# Designing a minibinder for a biotin/lipoyl-binding protein

The binder covers a surface built mostly from strands, where exposed hydrophobic side chains lie beside a cluster of glutamates. This surface belongs to a biotin/lipoyl-binding protein from a Bacillota bacterium, and the sequence may represent just one domain.

Target sequence: MRRFKVVVGGNEYDVEVEEYREEEATGEPVARKPVAVAGPATAPKPKVAQPRPSREGHAPNSKTITAPLGGTILKVNVKEGDRVKAGQIVLTLEALKLENEIAAPADGVVREIAVSPGNSVEIGQTLMVIDLD

Starting binder, 69 residues: SYYYRTKVGGYTFRYKRENLEEGIEYILPVPVPNNFLFIPLDKDVKVRKVIDANGKILEDIPVTVTELQ

A model of the two together, with the target as the first chain:
Amino acid sequence: MRRFKVVVGGNEYDVEVEEYREEEATGEPVARKPVAVAGPATAPKPKVAQPRPSREGHAPNSKTITAPLGGTILKVNVKEGDRVKAGQIVLTLEALKLENEIAAPADGVVREIAVSPGNSVEIGQTLMVIDLD
Amino acid sequence: SYYYRTKVGGYTFRYKRENLEEGIEYILPVPVPNNFLFIPLDKDVKVRKVIDANGKILEDIPVTVTELQ
Repeated sequence: MRRFKVVVGGNEYDVEVEEYREEEATGEPVARKPVAVAGPATAPKPKVAQPRPSREGHAPNSKTITAPLGGTILKVNVKEGDRVKAGQIVLTLEALKLENEIAAPADGVVREIAVSPGNSVEIGQTLMVIDLD
Repeated sequence: SYYYRTKVGGYTFRYKRENLEEGIEYILPVPVPNNFLFIPLDKDVKVRKVIDANGKILEDIPVTVTELQ
């Protein structure tokens, strides 16, 4: 592991760099199933993505996770309603061939996910809302 | 594959070593106010250019990089 001090704009930054090896995943994406299976299993999600939040009108305690830089969403590791812990990686954003792993800022429950894999986002764009404990 | 993981200002980035430009050993992401800079370094810890979050090369920004012990 190597460490660097970067001085720019009158500020100092401590940057740590670690080299590591990761095996390539050999799992192909599941081959696209040729079709939806015949039958009633194609029920659409009857709830739109916009359920009324049940906690409105009480002391709202939520935090919005915003994009720290522009890029493309690679992965969203959680779903609405999931419990998360502080430091848990909830999504990954790609910018300039680098993967930014975005962590939950505090313990809580995912209230809303505003993005999907493959979406482009800009700096400051809302990615997710977490209801804090 | 070989990766670099960088940590700076509470951010974590990773990238494949094989994706680096010829002559570049590291890329340092730096979370400056109102932007993000990416600073490619050669093996001698020399800055060749400074790239902002939009991929724009910034020509007139003084940057100093020093390796820490």

Every structure and binding outcome here is computed rather than measured. Each step mutates the working design, the best binder so far. Residues belong to the binder unless identified as the target's.

## Lysine in place of Glu25, valine in place of Ile61

Glu25, in strand 3, has no steady target contact, and the loop residue Ile61 grazes target Val8. How does a variant with lysine and valine here compare with the starting binder?

It is predicted to bind more tightly and becomes the working design. Val61 still grazes target Val8, while Lys25 sits near the like-charged target Arg2. These contacts do not explain the gain, and neither mutation can be credited alone.

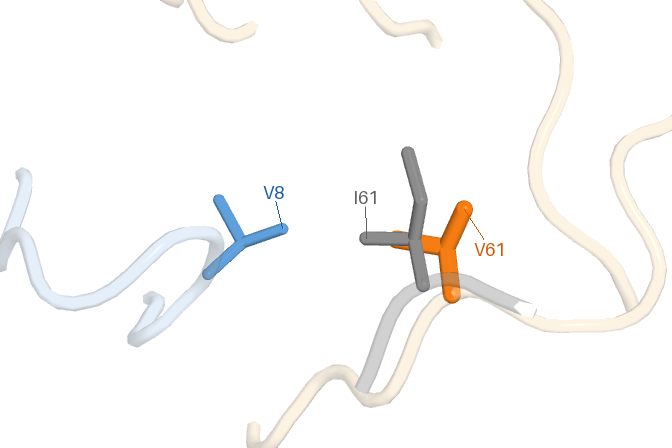
Valine in place of Ile61 beside target Val8, with the old side chain gray, the new one orange and the target blue. Only one of the repeated predictions is pictured each time, with dashes for its possible hydrogen bonds; the text follows the consensus of the predictions, so the two can differ.

## Asparagine in place of Tyr4, arginine in place of Gly9

Tyr4, in strand 1, rests against target Val17 and Glu19, while Gly9, in a loop, makes no lasting contact. Do asparagine and arginine help or hurt?

They hurt in the prediction and are dropped. Asn4 reaches only target Val17, and Arg9 finds no partner. Losing the broad aromatic ring may matter, as may losing glycine's flexibility.

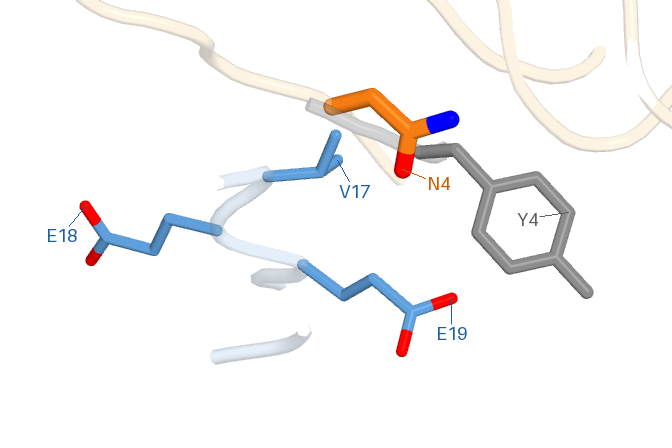
Asparagine in place of Tyr4, with target Val17, Glu18 and Glu19.

## Histidine in place of Leu28

Leu28, in strand 3, nestles against target Phe4 and Val15. Could histidine boost binding?

No, predicted binding falls sharply, so leucine stays. His28 leaves both partners for target Val17. A polar ring probably suits this greasy patch poorly.

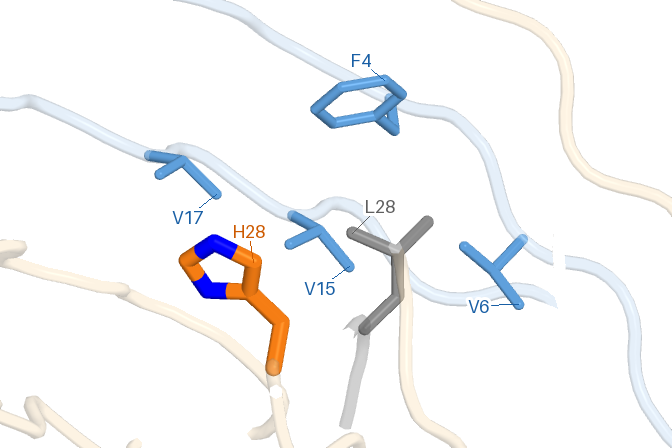
Histidine in place of Leu28, with target Phe4, Val6, Val15 and Val17.

## Glutamate in place of Thr12, lysine in place of Arg14

In strand 2, Thr12 makes backbone hydrogen bonds to target Asn100 and Glu101. Arg14 hydrogen-bonds to target Tyr20, forms salt bridges with target Glu22, Glu99 and Glu101, and pairs with the backbone of that Glu99. Are glutamate and lysine likely to strengthen binding?

No, they are predicted to weaken it greatly and are discarded. Glu12 has no steady contact, and Lys14 holds only target Tyr20 and Glu22. Adding negative charge near glutamates while removing arginine plausibly loosens the strand pairing.

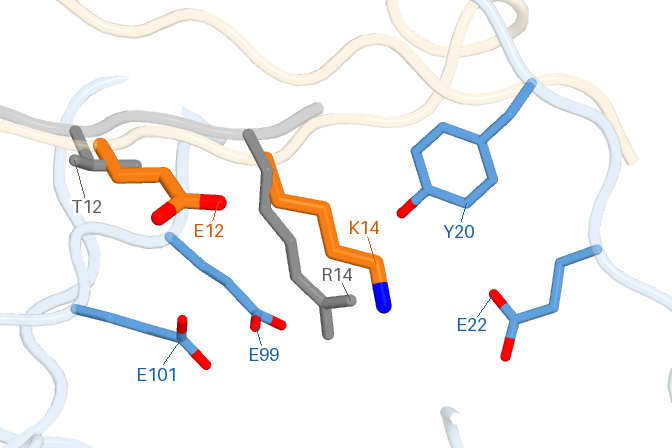
Glutamate in place of Thr12 and lysine in place of Arg14, with target Tyr20, Glu22, Glu99 and Glu101.

## Methionine in place of Phe38

Phe38, in strand 4, covers target Leu69, Leu96 and Leu98. Is methionine expected to increase affinity?

No, a decrease is expected, and phenylalanine remains. Met38 loses target Leu69, suggesting that a slender chain cannot span these leucines as a ring does.

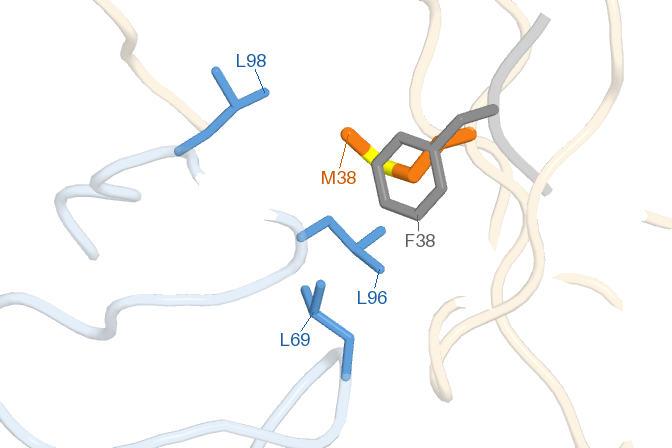
Methionine in place of Phe38, with target Leu69, Leu96 and Leu98.

## Lysine in place of Arg14

Arg14 ties together target Tyr20, Glu22, Glu99 and Glu101. Where does a variant with lysine alone stand against the working design?

It falls behind in predicted binding and is set aside. Lys14 touches target Tyr20 and keeps its backbone pairing, but forms no salt bridges. Arginine's branched tip probably reaches partners that a single amine cannot. The loss is smaller than with Glu12 present, implicating that mutation too.

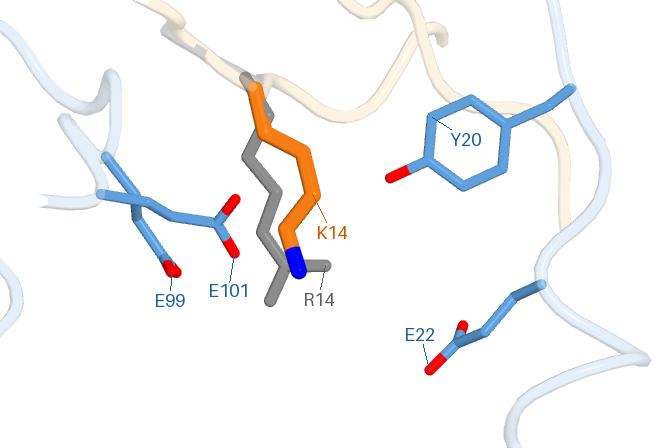
Lysine in place of Arg14, with target Tyr20, Glu22, Glu99 and Glu101.

## Leucine in place of Arg5, leucine in place of Ile51

Arg5, in strand 1, pairs with the backbone of target Glu18, hydrogen-bonds to target Tyr20 and bridges to target Glu101. Ile51, in a loop, brushes target Leu96. How does the double leucine variant compare?

It is predicted to bind about as well, so the working design is unchanged. Leu5 keeps the backbone pairing and leans on target Tyr20, while Leu51 settles against target Leu96. Either Arg5's polar contacts are dispensable or the new packing offsets their loss.

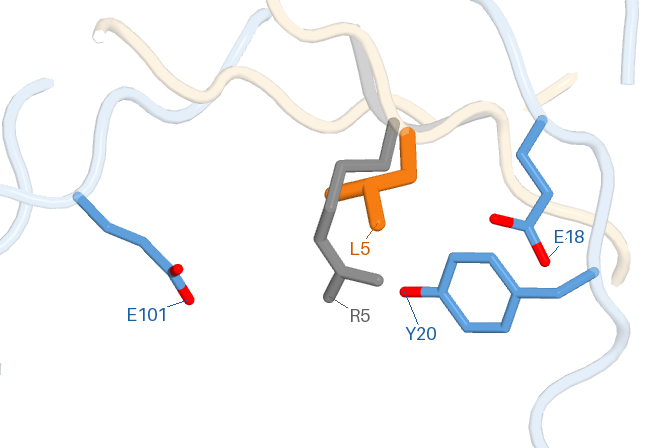
Leucine in place of Arg5, with target Glu18, Tyr20 and Glu101.

## Arginine in place of Lys7

Lys7, in strand 1, pairs through its backbone with target Glu16. Does arginine help or hurt?

It helps in the prediction and joins the working design. Arg7 makes the same pairing and nothing new. It may suit the nearby target glutamates better, but the contacts do not establish a cause.

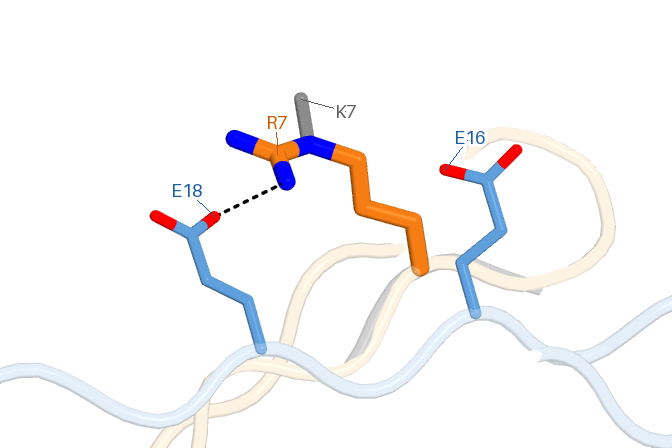
Arginine in place of Lys7, with target Glu16 and Glu18.

## Valine in place of Thr6

Thr6, in strand 1, lies against target Val17. Could valine boost binding?

No, it is predicted to reduce binding and is not kept. Val6 still meets target Val17, but Thr12 shifts its backbone bonding from target Asn100 and Glu101 to target Ala103. Threonine's hydroxyl may help keep the strands aligned.

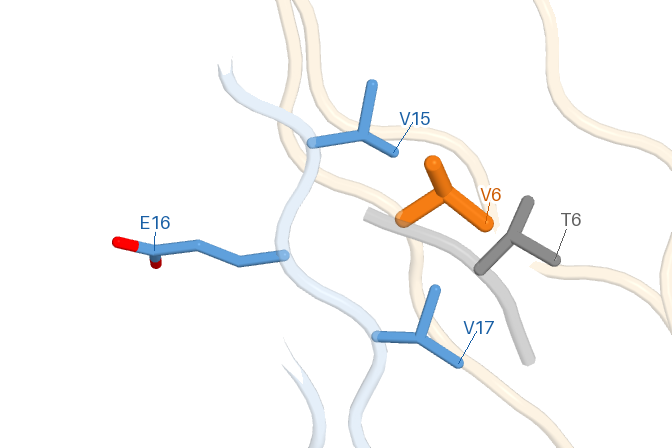
Valine in place of Thr6, with target Val15, Glu16 and Val17.

## Lysine in place of Arg17

The loop residue Arg17 forms a salt bridge with target Glu19. Is lysine likely to strengthen binding?

No, the prediction is roughly neutral, and arginine stays. Lys17 preserves the bridge, so either positive side chain seems adequate.

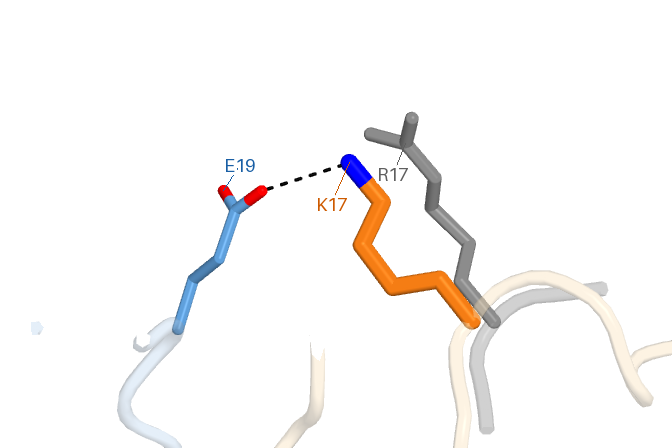
Lysine in place of Arg17, with target Glu19.

## Lysine in place of Pro33

Pro33, in a loop, only skims target Asn11 and Tyr13. Is lysine expected to increase affinity?

Yes, an increase is expected, and Lys33 enters the working design. It has no steady target contact, and Val32 loses its packing against target Tyr13. The contacts leave the gain unexplained, though a freer loop or added positive charge might contribute.

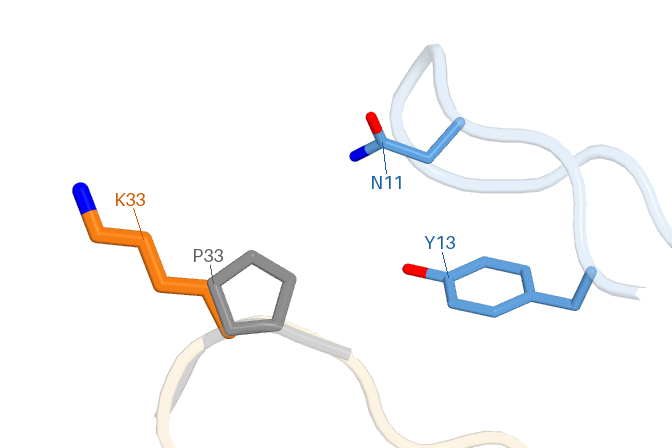
Lysine in place of Pro33, with target Asn11 and Tyr13.

## Glycine in place of Asn34

Asn34, in the same loop, lightly touches target Ile123. Where does the glycine variant stand?

It is about level in predicted binding and is not adopted. Gly34 skims target Pro68 and Ile123, and Pro31 gains a backbone hydrogen bond to target Tyr13. The asparagine side chain apparently contributes little.

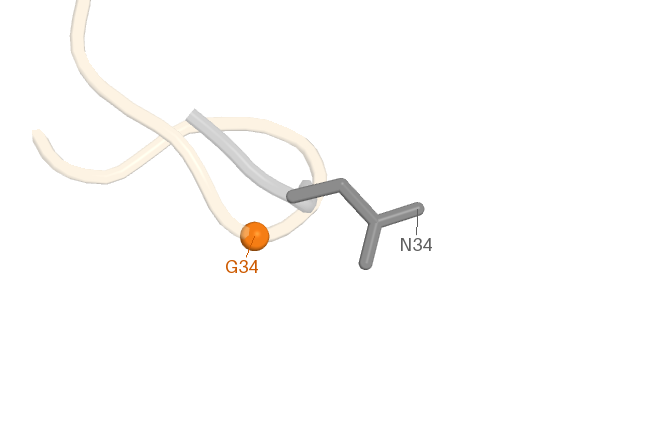
Glycine in place of Asn34, with no target residue near enough to be drawn.

## Phenylalanine in place of Asn35

Asn35, in strand 4, has glancing contact with target Leu69 and Ile123. How does the phenylalanine variant compare?

It is predicted to bind far more weakly and is dropped. Phe35 presses against target Ile123, but Phe36 loses target Leu69. The added bulk may displace a more useful neighbor.

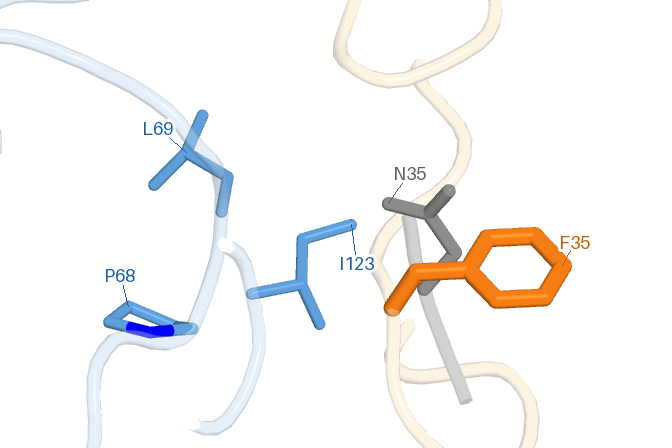
Phenylalanine in place of Asn35, with target Pro68, Leu69 and Ile123.

## Phenylalanine in place of Arg17

Arg17 offers its positive charge to target Glu19. Does phenylalanine help or hurt?

It hurts badly in the prediction, so arginine is retained. Phe17 lies against that glutamate without a salt bridge, although Lys25 now forms one. Since lysine is tolerated at position 17, positive charge there probably matters.

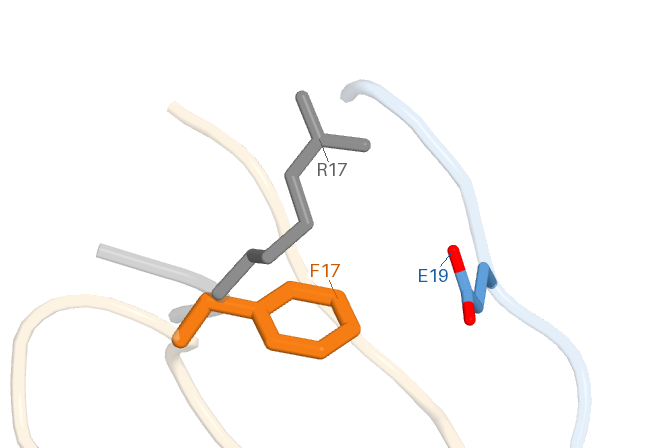
Phenylalanine in place of Arg17, with target Glu19.

## Glutamate in place of Ser1

Ser1 begins strand 1, pairing with the backbone of target Glu22 and hydrogen-bonding to target Glu24. Could glutamate boost binding?

No, predicted binding declines, and serine stays. Glu1 keeps the pairing but trades the hydrogen bond for a like charge near target Glu24, a probable repulsion.

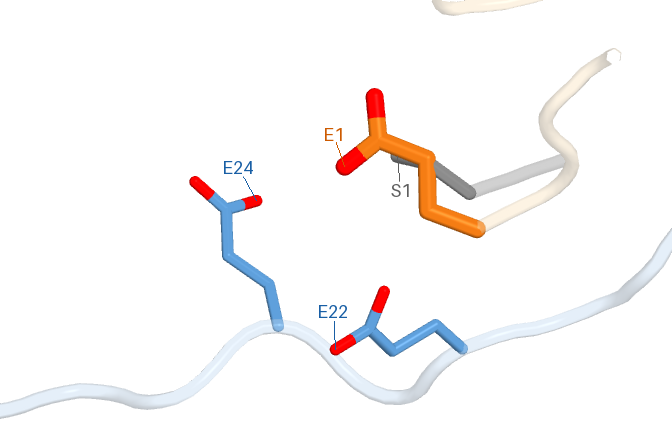
Glutamate in place of Ser1, with target Glu22 and Glu24.

## Glycine in place of Ser1

Ser1 touches both target Glu22 and Glu24. Is glycine, which lacks a side chain, likely to strengthen binding?

No, it is predicted to weaken binding and is discarded. Gly1 retains only the backbone pairing. Both replacements lose the hydrogen bond to target Glu24, suggesting that serine's hydroxyl is useful.

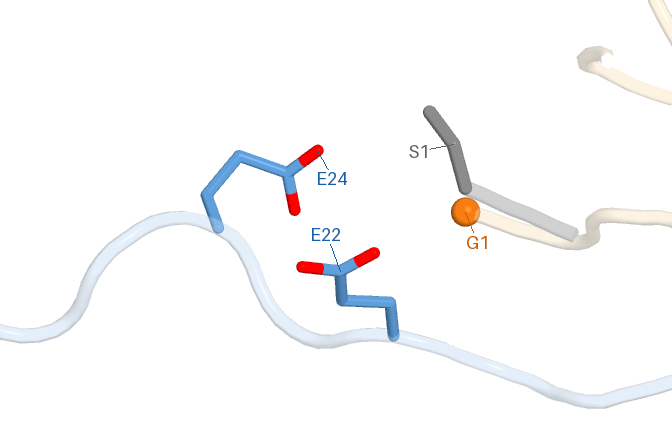
Glycine in place of Ser1, with target Glu22 and Glu24.

## Valine in place of Thr6, alanine in place of Gly9

Thr6 rests on target Val17, while Gly9 has no steady partner. Are valine and alanine together expected to increase affinity?

No, a large decrease is expected, and neither is kept. Val6 now only skims target Val15, Glu16 and Val17, and Ala9 gains no contact. Valine alone costs less, so alanine probably adds to the loss, perhaps by straining the loop.

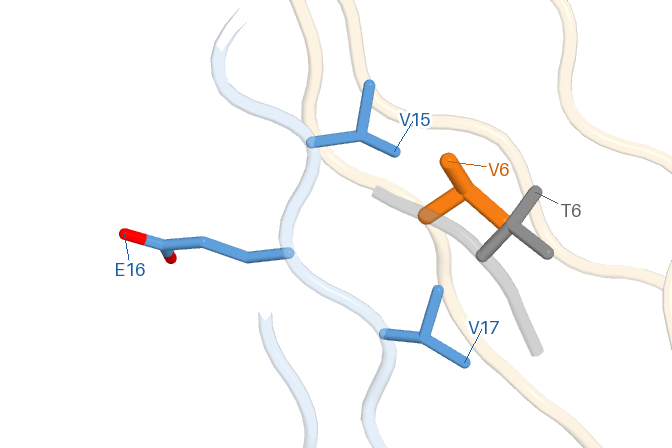
Valine in place of Thr6, with target Val15, Glu16 and Val17.

## Arginine in place of Gln69

Gln69, at the binder's end, brushes target Arg3. Where does the arginine variant stand?

It trails in predicted binding, so glutamine remains. Arg69 has no steady contact, possibly because target Arg3 repels it.

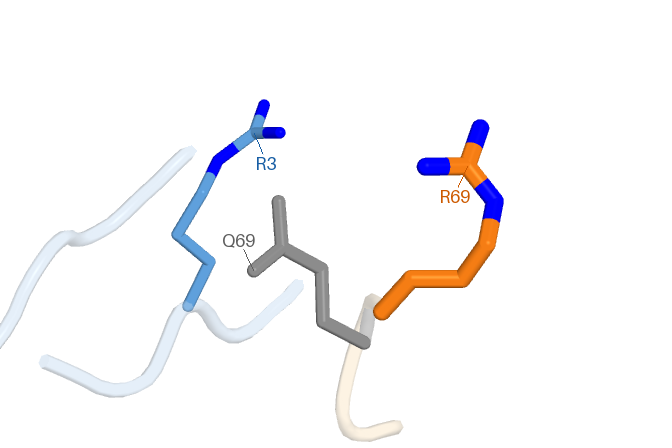
Arginine in place of Gln69, with target Arg3.

## What this target wants from a binder

The best design carries Arg7, Lys25, Lys33 and Val61. It is predicted to bind far better than the starting binder, with a confidently modelled interface.

Final sequence: SYYYRTRVGGYTFRYKRENLEEGIKYILPVPVKNNFLFIPLDKDVKVRKVIDANGKILEDVPVTVTELQ

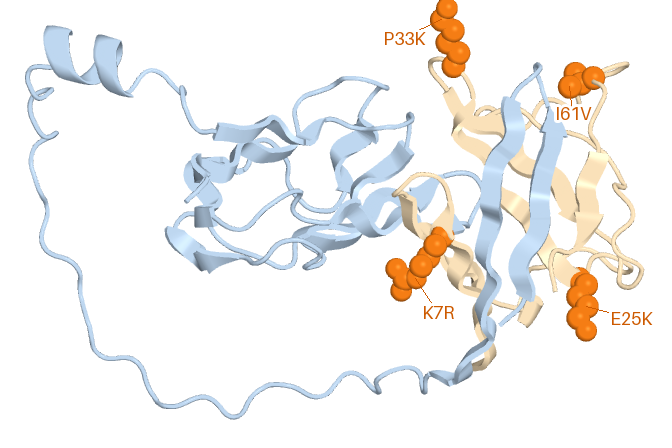
The final complex, with the target pale blue, the binder pale orange and the side chains that differ from the start as orange spheres.

The predictions favor a binder that pairs strands 1, 2 and 5 with the target's backbone and covers its hydrophobic patches closely. They prefer leucine at position 28 against target Phe4 and Val15, and an aromatic ring at 38 across target Leu69, Leu96 and Leu98.

Facing the target's glutamates, they favor arginine at 14 and 7, either arginine or lysine at 17, and serine at 1. Threonine at 6 is preferred, and Thr12 and Gly9 appear worth keeping, although neither was changed alone. Lysine at 33 is favored despite making no steady contact.

The models argue against a polar ring at 28, bulk at 35, an uncharged ring at 17, negative charge at 1 and probably 12, and positive charge at 69 beside target Arg3.